Q: How does an antibody grip a largely helical surface where charged side chains lie right beside greasy ones? That is the problem posed by this site on Protein RADIALIS-like 4, from flowering plants.

The target sequence: MASSSMSTSSWTAREDKQFEMALAKFDKDTPDRWQKIARAVGGKSTEEVKRHYELLLRDVNDIESGRYPQPRYRNTN

The starting antibody Fv: VH: QVHLQQSGAELMKPGASVKISCKATGYTFELSYIEWVKQRPGHGLEWLGEIRPLDGRTHYNEKFKGKATFTTDTSSNTAYMQLSSLTSEDSAVYYCSRVDFVRNKYYWGQGTSVTVSS VL: DIVMTQATPSIPVTPGESVSISCRSNKSLPEKYGAILFYWFLQRPGQSPRLLIFRVSNRSSGVPDRFSGSGSGTAFTLRISRVEAADVGIYFCLQLLYRPFTFGAGTKLELK

Backbone model:
């Protein structure tokens, strides 16, 4: 049974913080963008970070329907 | 390469139902949503909704809820849309499509014309 | 629902001219994870739509640099410099930020 990875349980709080920081740092649509992001996160493959990005964009789209995903990282350094 | 191949044109009578197919190749079918879009002359493009094959999760445009029903068959990498209780308002070209937010690509099927006549 | 308005349904052009096509939303389209999910498509007669511009201003692969996109908030523009005969067709905007996803009604570019 494949999980939809819609769950945030497969990503730790630290990993998601690193992911958001890496998105801001590597913000150009270059061929190596996702490889750089994966290296910055650590412990995730390039394919895992790509998939995480798509799921996060999809989840934000549900806000107007009243199905709000809780922010996973509002604060932390 | 990613390709979305749709079933052929349909000529239907009012009140009937029709099922349109969209066969996907070139990517992992289960993991991506398939979008359905309606195009009528003079009405532009309307998003009908979407389905993710992995778990069958759907989002319907409320305007078309009850009119359109989405299903998939992961063994054949095929998405389906059924239109029920057809009226002349359902005469249109229907597209399946897929957006890839990571690669920044947007793929469209070739479209399926549905004509409802008395 | 987000309403996407393309106020100009048709623009006649002569090859070599530059043209701008506008699309406005009834609500501001914010960034989500560094992306404004706003897109431009071209549909030539008898064809499926083709992606031209993703995330407001980025050209899709194979799209000439005479196509450019800009905008933020509620106002977005597609500019085509040095229009060619092959550019005729209907141009649509699309927002993918809020369900239901919505298209503009289209702006037809046609030769004079």
């Amino acid at each position: 049974m494949a999980s939809s990875s819609m769950s945030t349980s497969s990503w730790t709080a630290r990993e998601d913080k690193q992911f958001e920081m890496a998105l801001a740092k590597f913000d150009k649509d270059t061929p190596d963008r996702w490889q750089k992001i994966a290296r910055a996160v650590g412990g995730k493959s390039t394919e895992e970070v790509k998939r995480h990005y798509e799921l996060l964009l999809r989840d934000v789209n549900d806000i107007e329907s009243g199905r709000y995903p809780q922010p996973r990282y509002r604060n932390t350094n | 390469q990613v390709h979305l191949q749709q079933s052929g044109a349909e000529l239907m009578k009012p009140g009937a139902s029709v099922k349109i197919s969209c066969k996907a190749t070139g990517y992992t079918f289960e993991l991506s949503y398939i979008e359905w879009v309606k195009q009528r002359p003079g009405h532009g493009l309307e998003w009908l909704g979407e389905i993710r094959p992995l778990d069958g999760r759907t989002h319907y445009n409320e305007k078309f809820k009850g009119k359109a029903t989405f299903t998939t068959d992961t063994s054949s990498n095929t998405a389906y849309m059924q239109l029920s209780s057809l009226t002349s308002e359902d005469s249109a070209v229907y597209y399946c499509s897929r957006v890839d937010f990571v690669r920044n690509k947007y793929y469209w099927g070739q479209g399926t014309s549905v004509t409802v006549s008395s | 629902d987000i309403v996407m308005t393309q106020a100009t349904p048709s623009i006649p052009v002569t090859p070599g001219e530059s043209v701008s096509i506008s699309c406005r939303s009834n609500k501001s389209l914010p960034e989500k994870y560094g992306a404004i999910l706003f897109y431009w498509f071209l549909q030539r007669p008898g064809q499926s739509p083709r992606l031209l511009i993703f995330r407001v201003s980025n050209r899709s692969s194979g799209v000439p640099d005479r196509f450019s996109g800009s905008g933020s908030g509620t106002a977005f523009t597609l500019r085509i410099s040095r229009v060619e005969a092959a550019d005729v067709g209907i141009y649509f905007c699309l927002q993918l930020l809020y369900r239901p996803f919505t298209f503009g009604a289209g702006t037809k570019l046609e030769l004079k």

A: It has to cover nonpolar surface without stranding charges away from water. All structures and binding effects here are computed predictions, not measurements. HC and LC mark the binder's heavy and light chains, and unprefixed residues are the target's. Numbering is sequential along each chain, and the parent is the best design so far.

Q: What happens in the first trial, LC R55V + LC L96S?

A: LC R55, in CDR-L2, sits near the like-charged R33, while LC L96 in CDR-L3 has no stable target contact. The modelled interaction gets weaker, and the parent stays. The variant cannot be placed reliably. Any relief from repulsion may be outweighed by lost support for the loops.

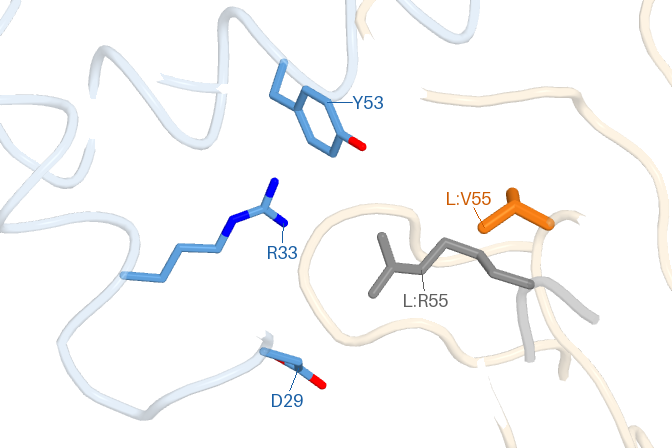
LC R55V near D29, R33 and Y53, with the old side chain gray, the new one orange and target residues blue. These views use one predicted model apiece and draw its polar contacts as dashes; the description keeps to bonds found in a majority of the models.

Q: And HC L54F + LC R99Q?

A: HC L54 in CDR-H2 grazes R51. LC R99 in CDR-L3 lies near R58, rests against N61 and forms a salt bridge with D62. This pair weakens the modelled interaction and is dropped. No dependable pose emerges. Glutamine cannot keep the salt bridge, but the bulkier phenylalanine could also be responsible.

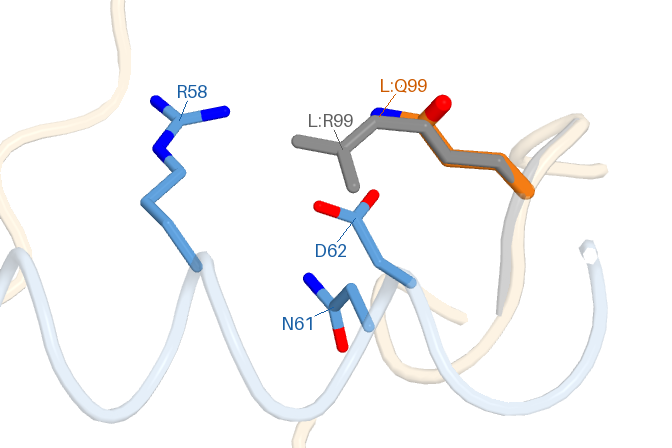
LC R99Q with R58, N61 and D62, the variant laid onto the parent's pose.

Q: What about HC R57M?

A: This CDR-H2 arginine also pairs with D62. The modelled interaction is about the same, so the parent stands. Methionine finds no lasting partner, suggesting that this salt bridge contributes little here.

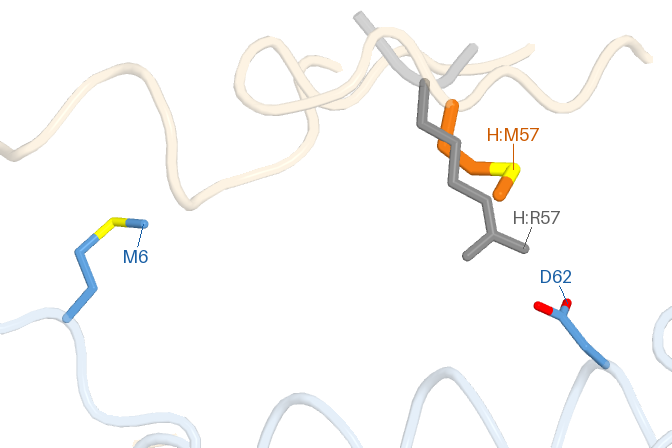
HC R57M with target M6 and D62.

Q: How does HC L31T + LC R55Q fare?

A: HC L31 in CDR-H1 leans on R51, and LC R55 faces R33. There is little change in the modelled interaction, and neither substitution is kept. Threonine loses the R51 contact, while glutamine brushes Y53. Lost packing and reduced repulsion may cancel, or both may be minor.

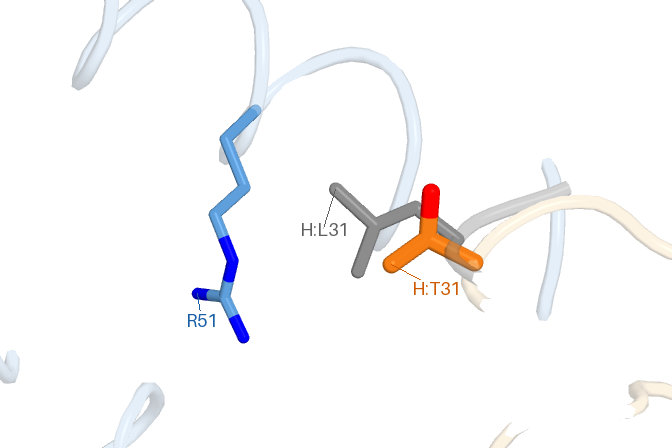
HC L31T beside R51.

Q: What does HC R52Y + LC E31K do?

A: HC R52 in CDR-H2 just reaches L55, and LC E31 in CDR-L1 has no regular target partner. The modelled interaction gets stronger, making this the parent. Tyrosine lightly meets R51 and L55, lysine makes no steady contact, and HC L31 loosens from R51. These contacts hardly explain the gain, though removing a positive charge near R51 might help.

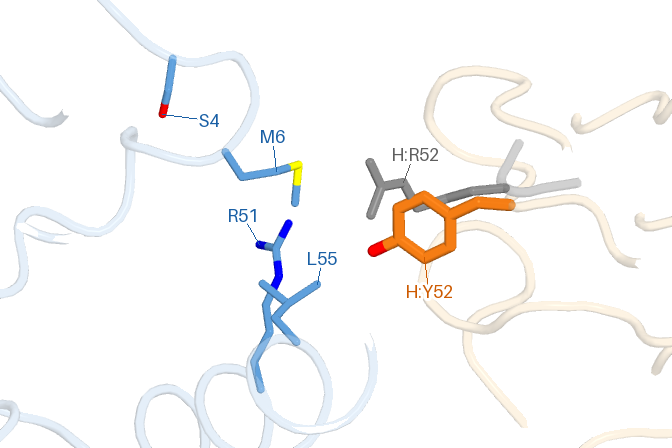
HC R52Y among S4, M6, R51 and L55.

Q: And HC R57K on that parent?

A: Here HC R57 has no persistent contact. The modelled interaction holds level, and arginine stays. Lysine makes a salt bridge with D62, but HC F101 loses its packing against Y53. Again, pairing with D62 from this position seems to bring little net benefit.

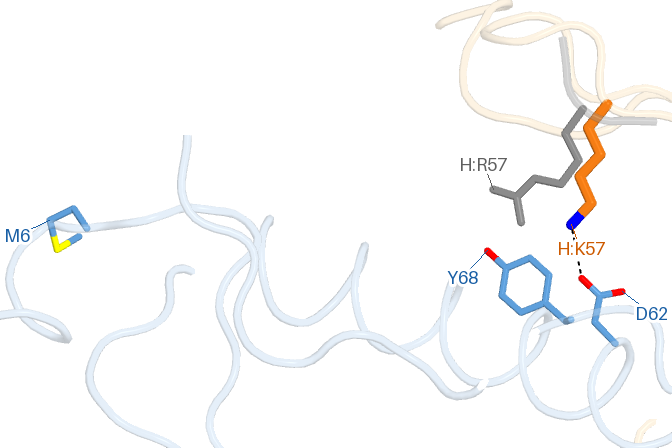
HC R57K with M6, D62 and Y68.

Q: What comes of HC L54Y + LC L97T?

A: HC L54 now lacks a steady contact, and LC L97 in CDR-L3 skims N61. The modelled interaction is essentially unchanged, so the parent remains. Tyrosine gains no partner and threonine only grazes V60 and N61, so both positions look peripheral in this pose.

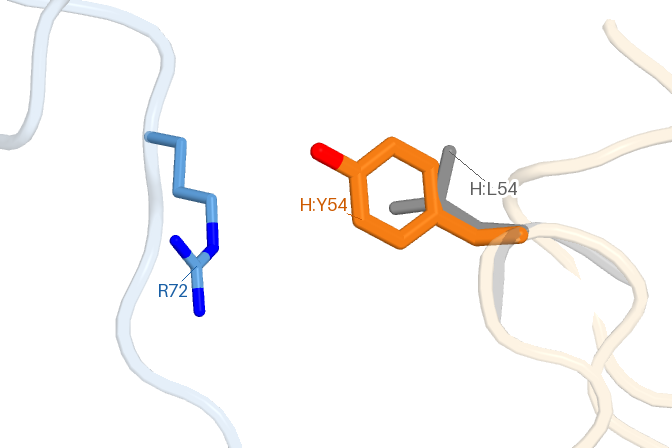
HC L54Y near R72, the old binder laid onto the new pose.

Q: What about HC Y33D + LC Y98I?

A: HC Y33 in CDR-H1 lies against R58, and LC Y98 in CDR-L3 against E64. The result is a weaker modelled interaction, and both tyrosines stay. With no trustworthy pose, the cause is unclear, since each substitution removes a ring from the interface.

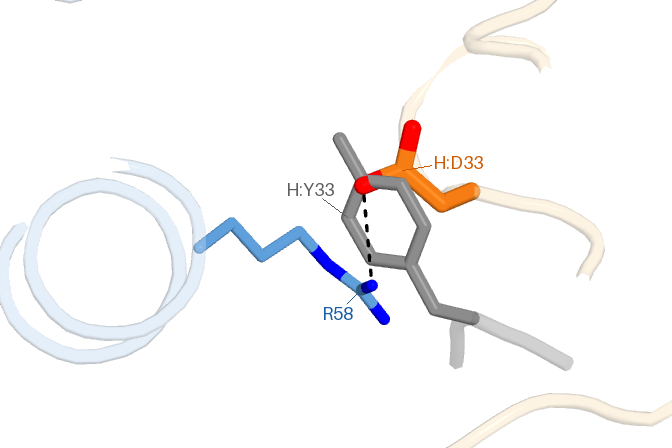
HC Y33D beside R58.

Q: And LC Y98Q + LC F101W?

A: These CDR-L3 rings contact E64 and N61, respectively. The modelled interaction scarcely moves, and the pair is set aside. Glutamine gives up E64, tryptophan just reaches R58, and LC K32 leaves V60. The E64 contact may be dispensable, unless tryptophan compensates for it.

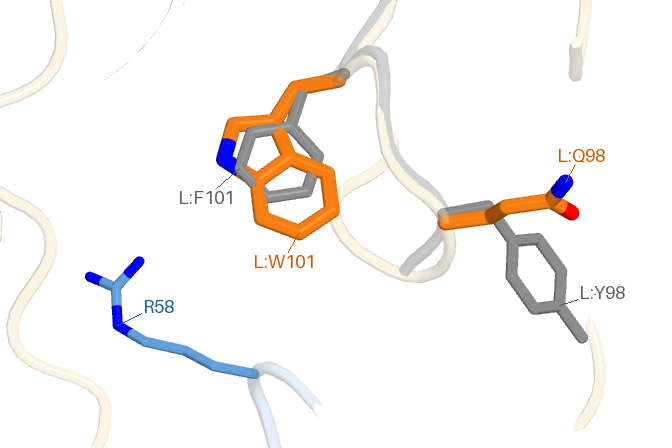
LC Y98Q + LC F101W with R58, the old binder laid onto the new pose.

Q: What happens with LC Y33M?

A: This CDR-L1 tyrosine nestles among E20, L23, L56, L57 and V60. Replacing it makes the modelled interaction weaker, so it is retained. The variant's placement is uncertain. Methionine is nonpolar too, but a flexible chain probably covers this leucine-rich patch less well than a broad, rigid ring.

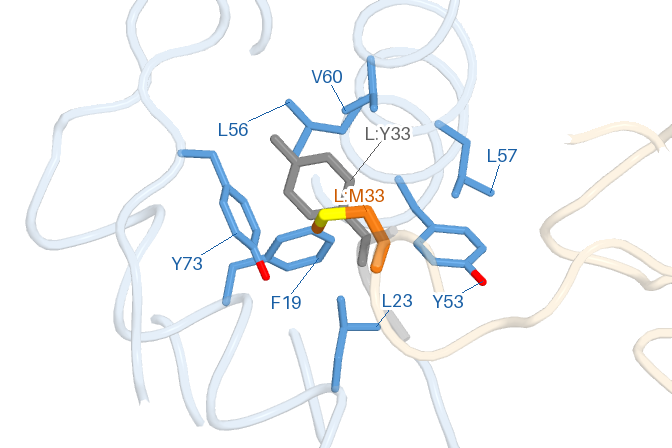
LC Y33M with F19, L23, Y53, L56, L57, V60 and Y73.

Q: How about HC L31Y + HC F101W?

A: HC L31 has only a glancing contact with R51. HC F101 in CDR-H3 fits against Y53, E54, L57 and R58, and its backbone hydrogen-bonds to E54. The modelled interaction weakens, leaving the parent in place. No clear pose results. Tryptophan may overfill a snug site, although the tyrosine's effect cannot be separated.

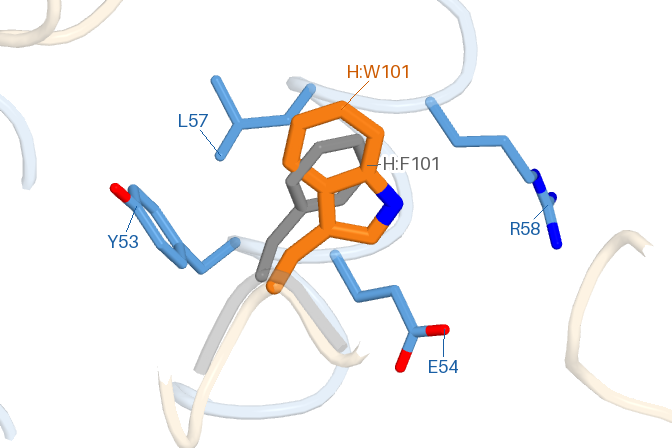
HC F101W among Y53, E54, L57 and R58.

Q: What does HC Y33D do alone?

A: It replaces the ring lying against R58. Once more the modelled interaction is weaker, and the substitution is discarded. There is no reliable pose to inspect, but this change is harmful even without LC Y98I. HC E35 and HC E50 pair with R58 from the start, so a flat surface probably serves the arginine better than another acid.

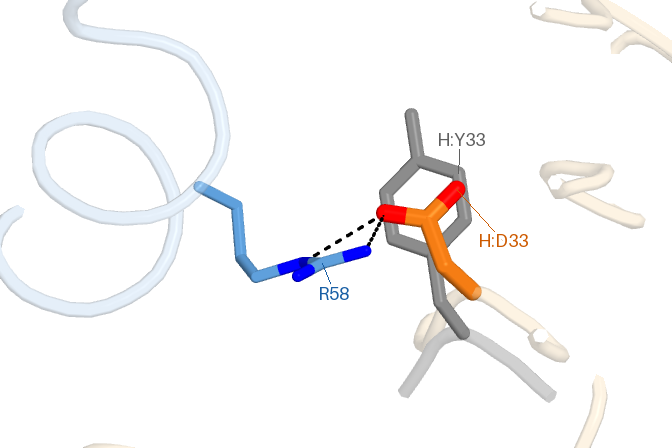
HC Y33D and target R58.

Q: And HC Y33F + LC Y98F?

A: The tyrosines contacting R58 and E64 each lose their hydroxyl. The modelled interaction becomes much stronger, and this is the new parent.

The pose shifts. HC F33 meets V60 as well as R58, while LC F98 has no steady contact. HC Y52 and HC R57 settle against I63, and LC K32 hydrogen-bonds to the L57 backbone. In exchange, LC K32 and LC Y33 release V60, and LC R99 loses its salt bridge with D62. A less polar ring may suit V60 while still supporting R58, as aspartate presumably cannot, but neither substitution is tested alone.

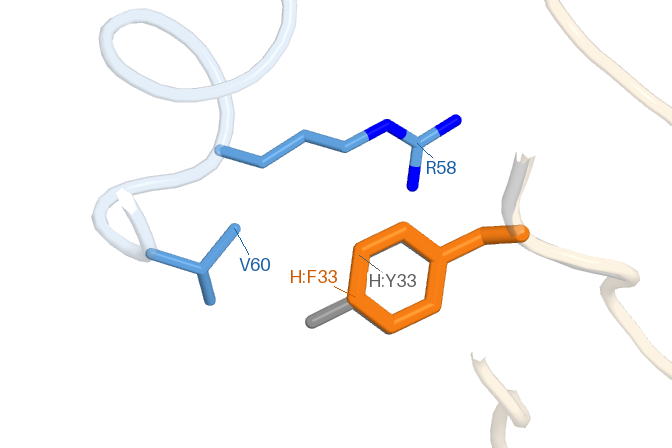
HC Y33F with R58 and V60, the old binder laid onto the new pose.

Q: What follows from HC D100S?

A: HC D100 in CDR-H3 sits close to another acid, E54. The modelled interaction gets weaker, so aspartate stays. Serine does hydrogen-bond to E54, but the pose moves. HC Y52 trades I63 for L55, HC V102 gains Y53, and HC R57 loses both I63 and the D62 salt bridge it has in this parent. Aspartate may maintain an arrangement worth more than the local repulsion costs.

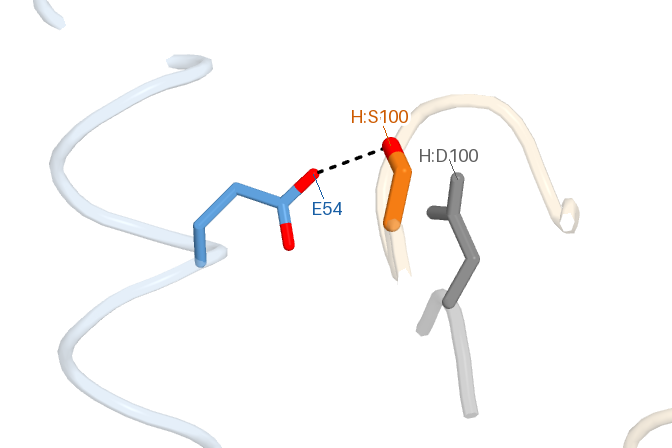
HC D100S beside E54.

Q: And LC F101W by itself?

A: In this parent, LC F101 has no consistent target contact. The substitution strengthens the modelled interaction and is kept. Tryptophan only brushes R58, which explains little, though it may fill space beside that residue. Its earlier neutral showing could reflect the different pose or the accompanying LC Y98Q.

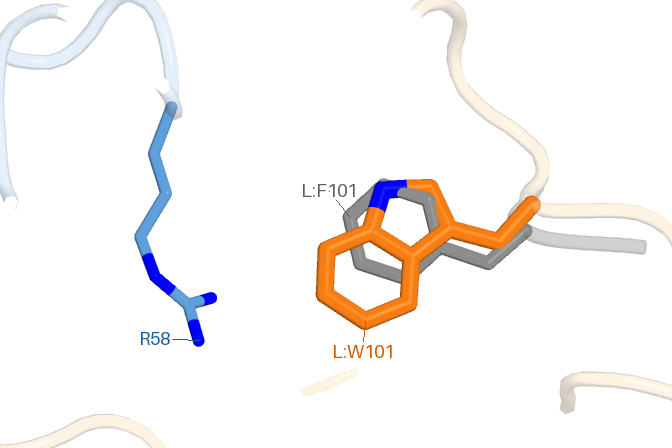
LC F101W beside R58.

Q: Which design comes out best overall?

A: The one carrying HC Y33F + HC R52Y + LC E31K + LC Y98F + LC F101W. Its modelled interaction is much stronger than the starting design's, although confidence in the predicted interface is moderate.

Its sequence: VH: QVHLQQSGAELMKPGASVKISCKATGYTFELSFIEWVKQRPGHGLEWLGEIYPLDGRTHYNEKFKGKATFTTDTSSNTAYMQLSSLTSEDSAVYYCSRVDFVRNKYYWGQGTSVTVSS VL: DIVMTQATPSIPVTPGESVSISCRSNKSLPKKYGAILFYWFLQRPGQSPRLLIFRVSNRSSGVPDRFSGSGSGTAFTLRISRVEAADVGIYFCLQLLFRPWTFGAGTKLELK

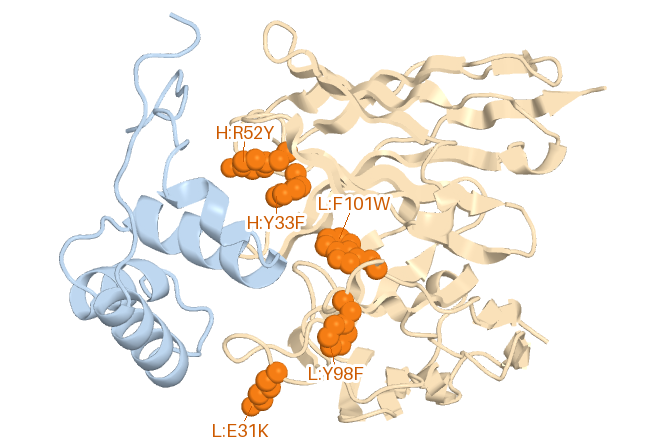
The whole final complex, with the target pale blue, the binder pale orange and side chains that differ from the start as orange spheres.

Q: So what does this target want from a binder?

A: The predictions favor surrounding R58 with both acids and rings: HC E35 and HC E50 supply salt bridges, HC F33 and HC F101 supply packing, and LC W101 sits at the margin. They also favor an aromatic side chain, LC Y33, over L23, L56 and L57. Around this core, HC Y52 hydrogen-bonds to R51 and covers I63. Nonpolar HC V102 meets W34 and positive LC K32 pairs with D59, though neither position is varied.

The changes to avoid, on these predictions, are an acid in place of the HC F33 ring, methionine for LC Y33 and serine for HC D100. Enlarging HC F101 is suspect too. A new salt bridge or hydrogen bond is no guarantee of a predicted gain when packing is lost elsewhere.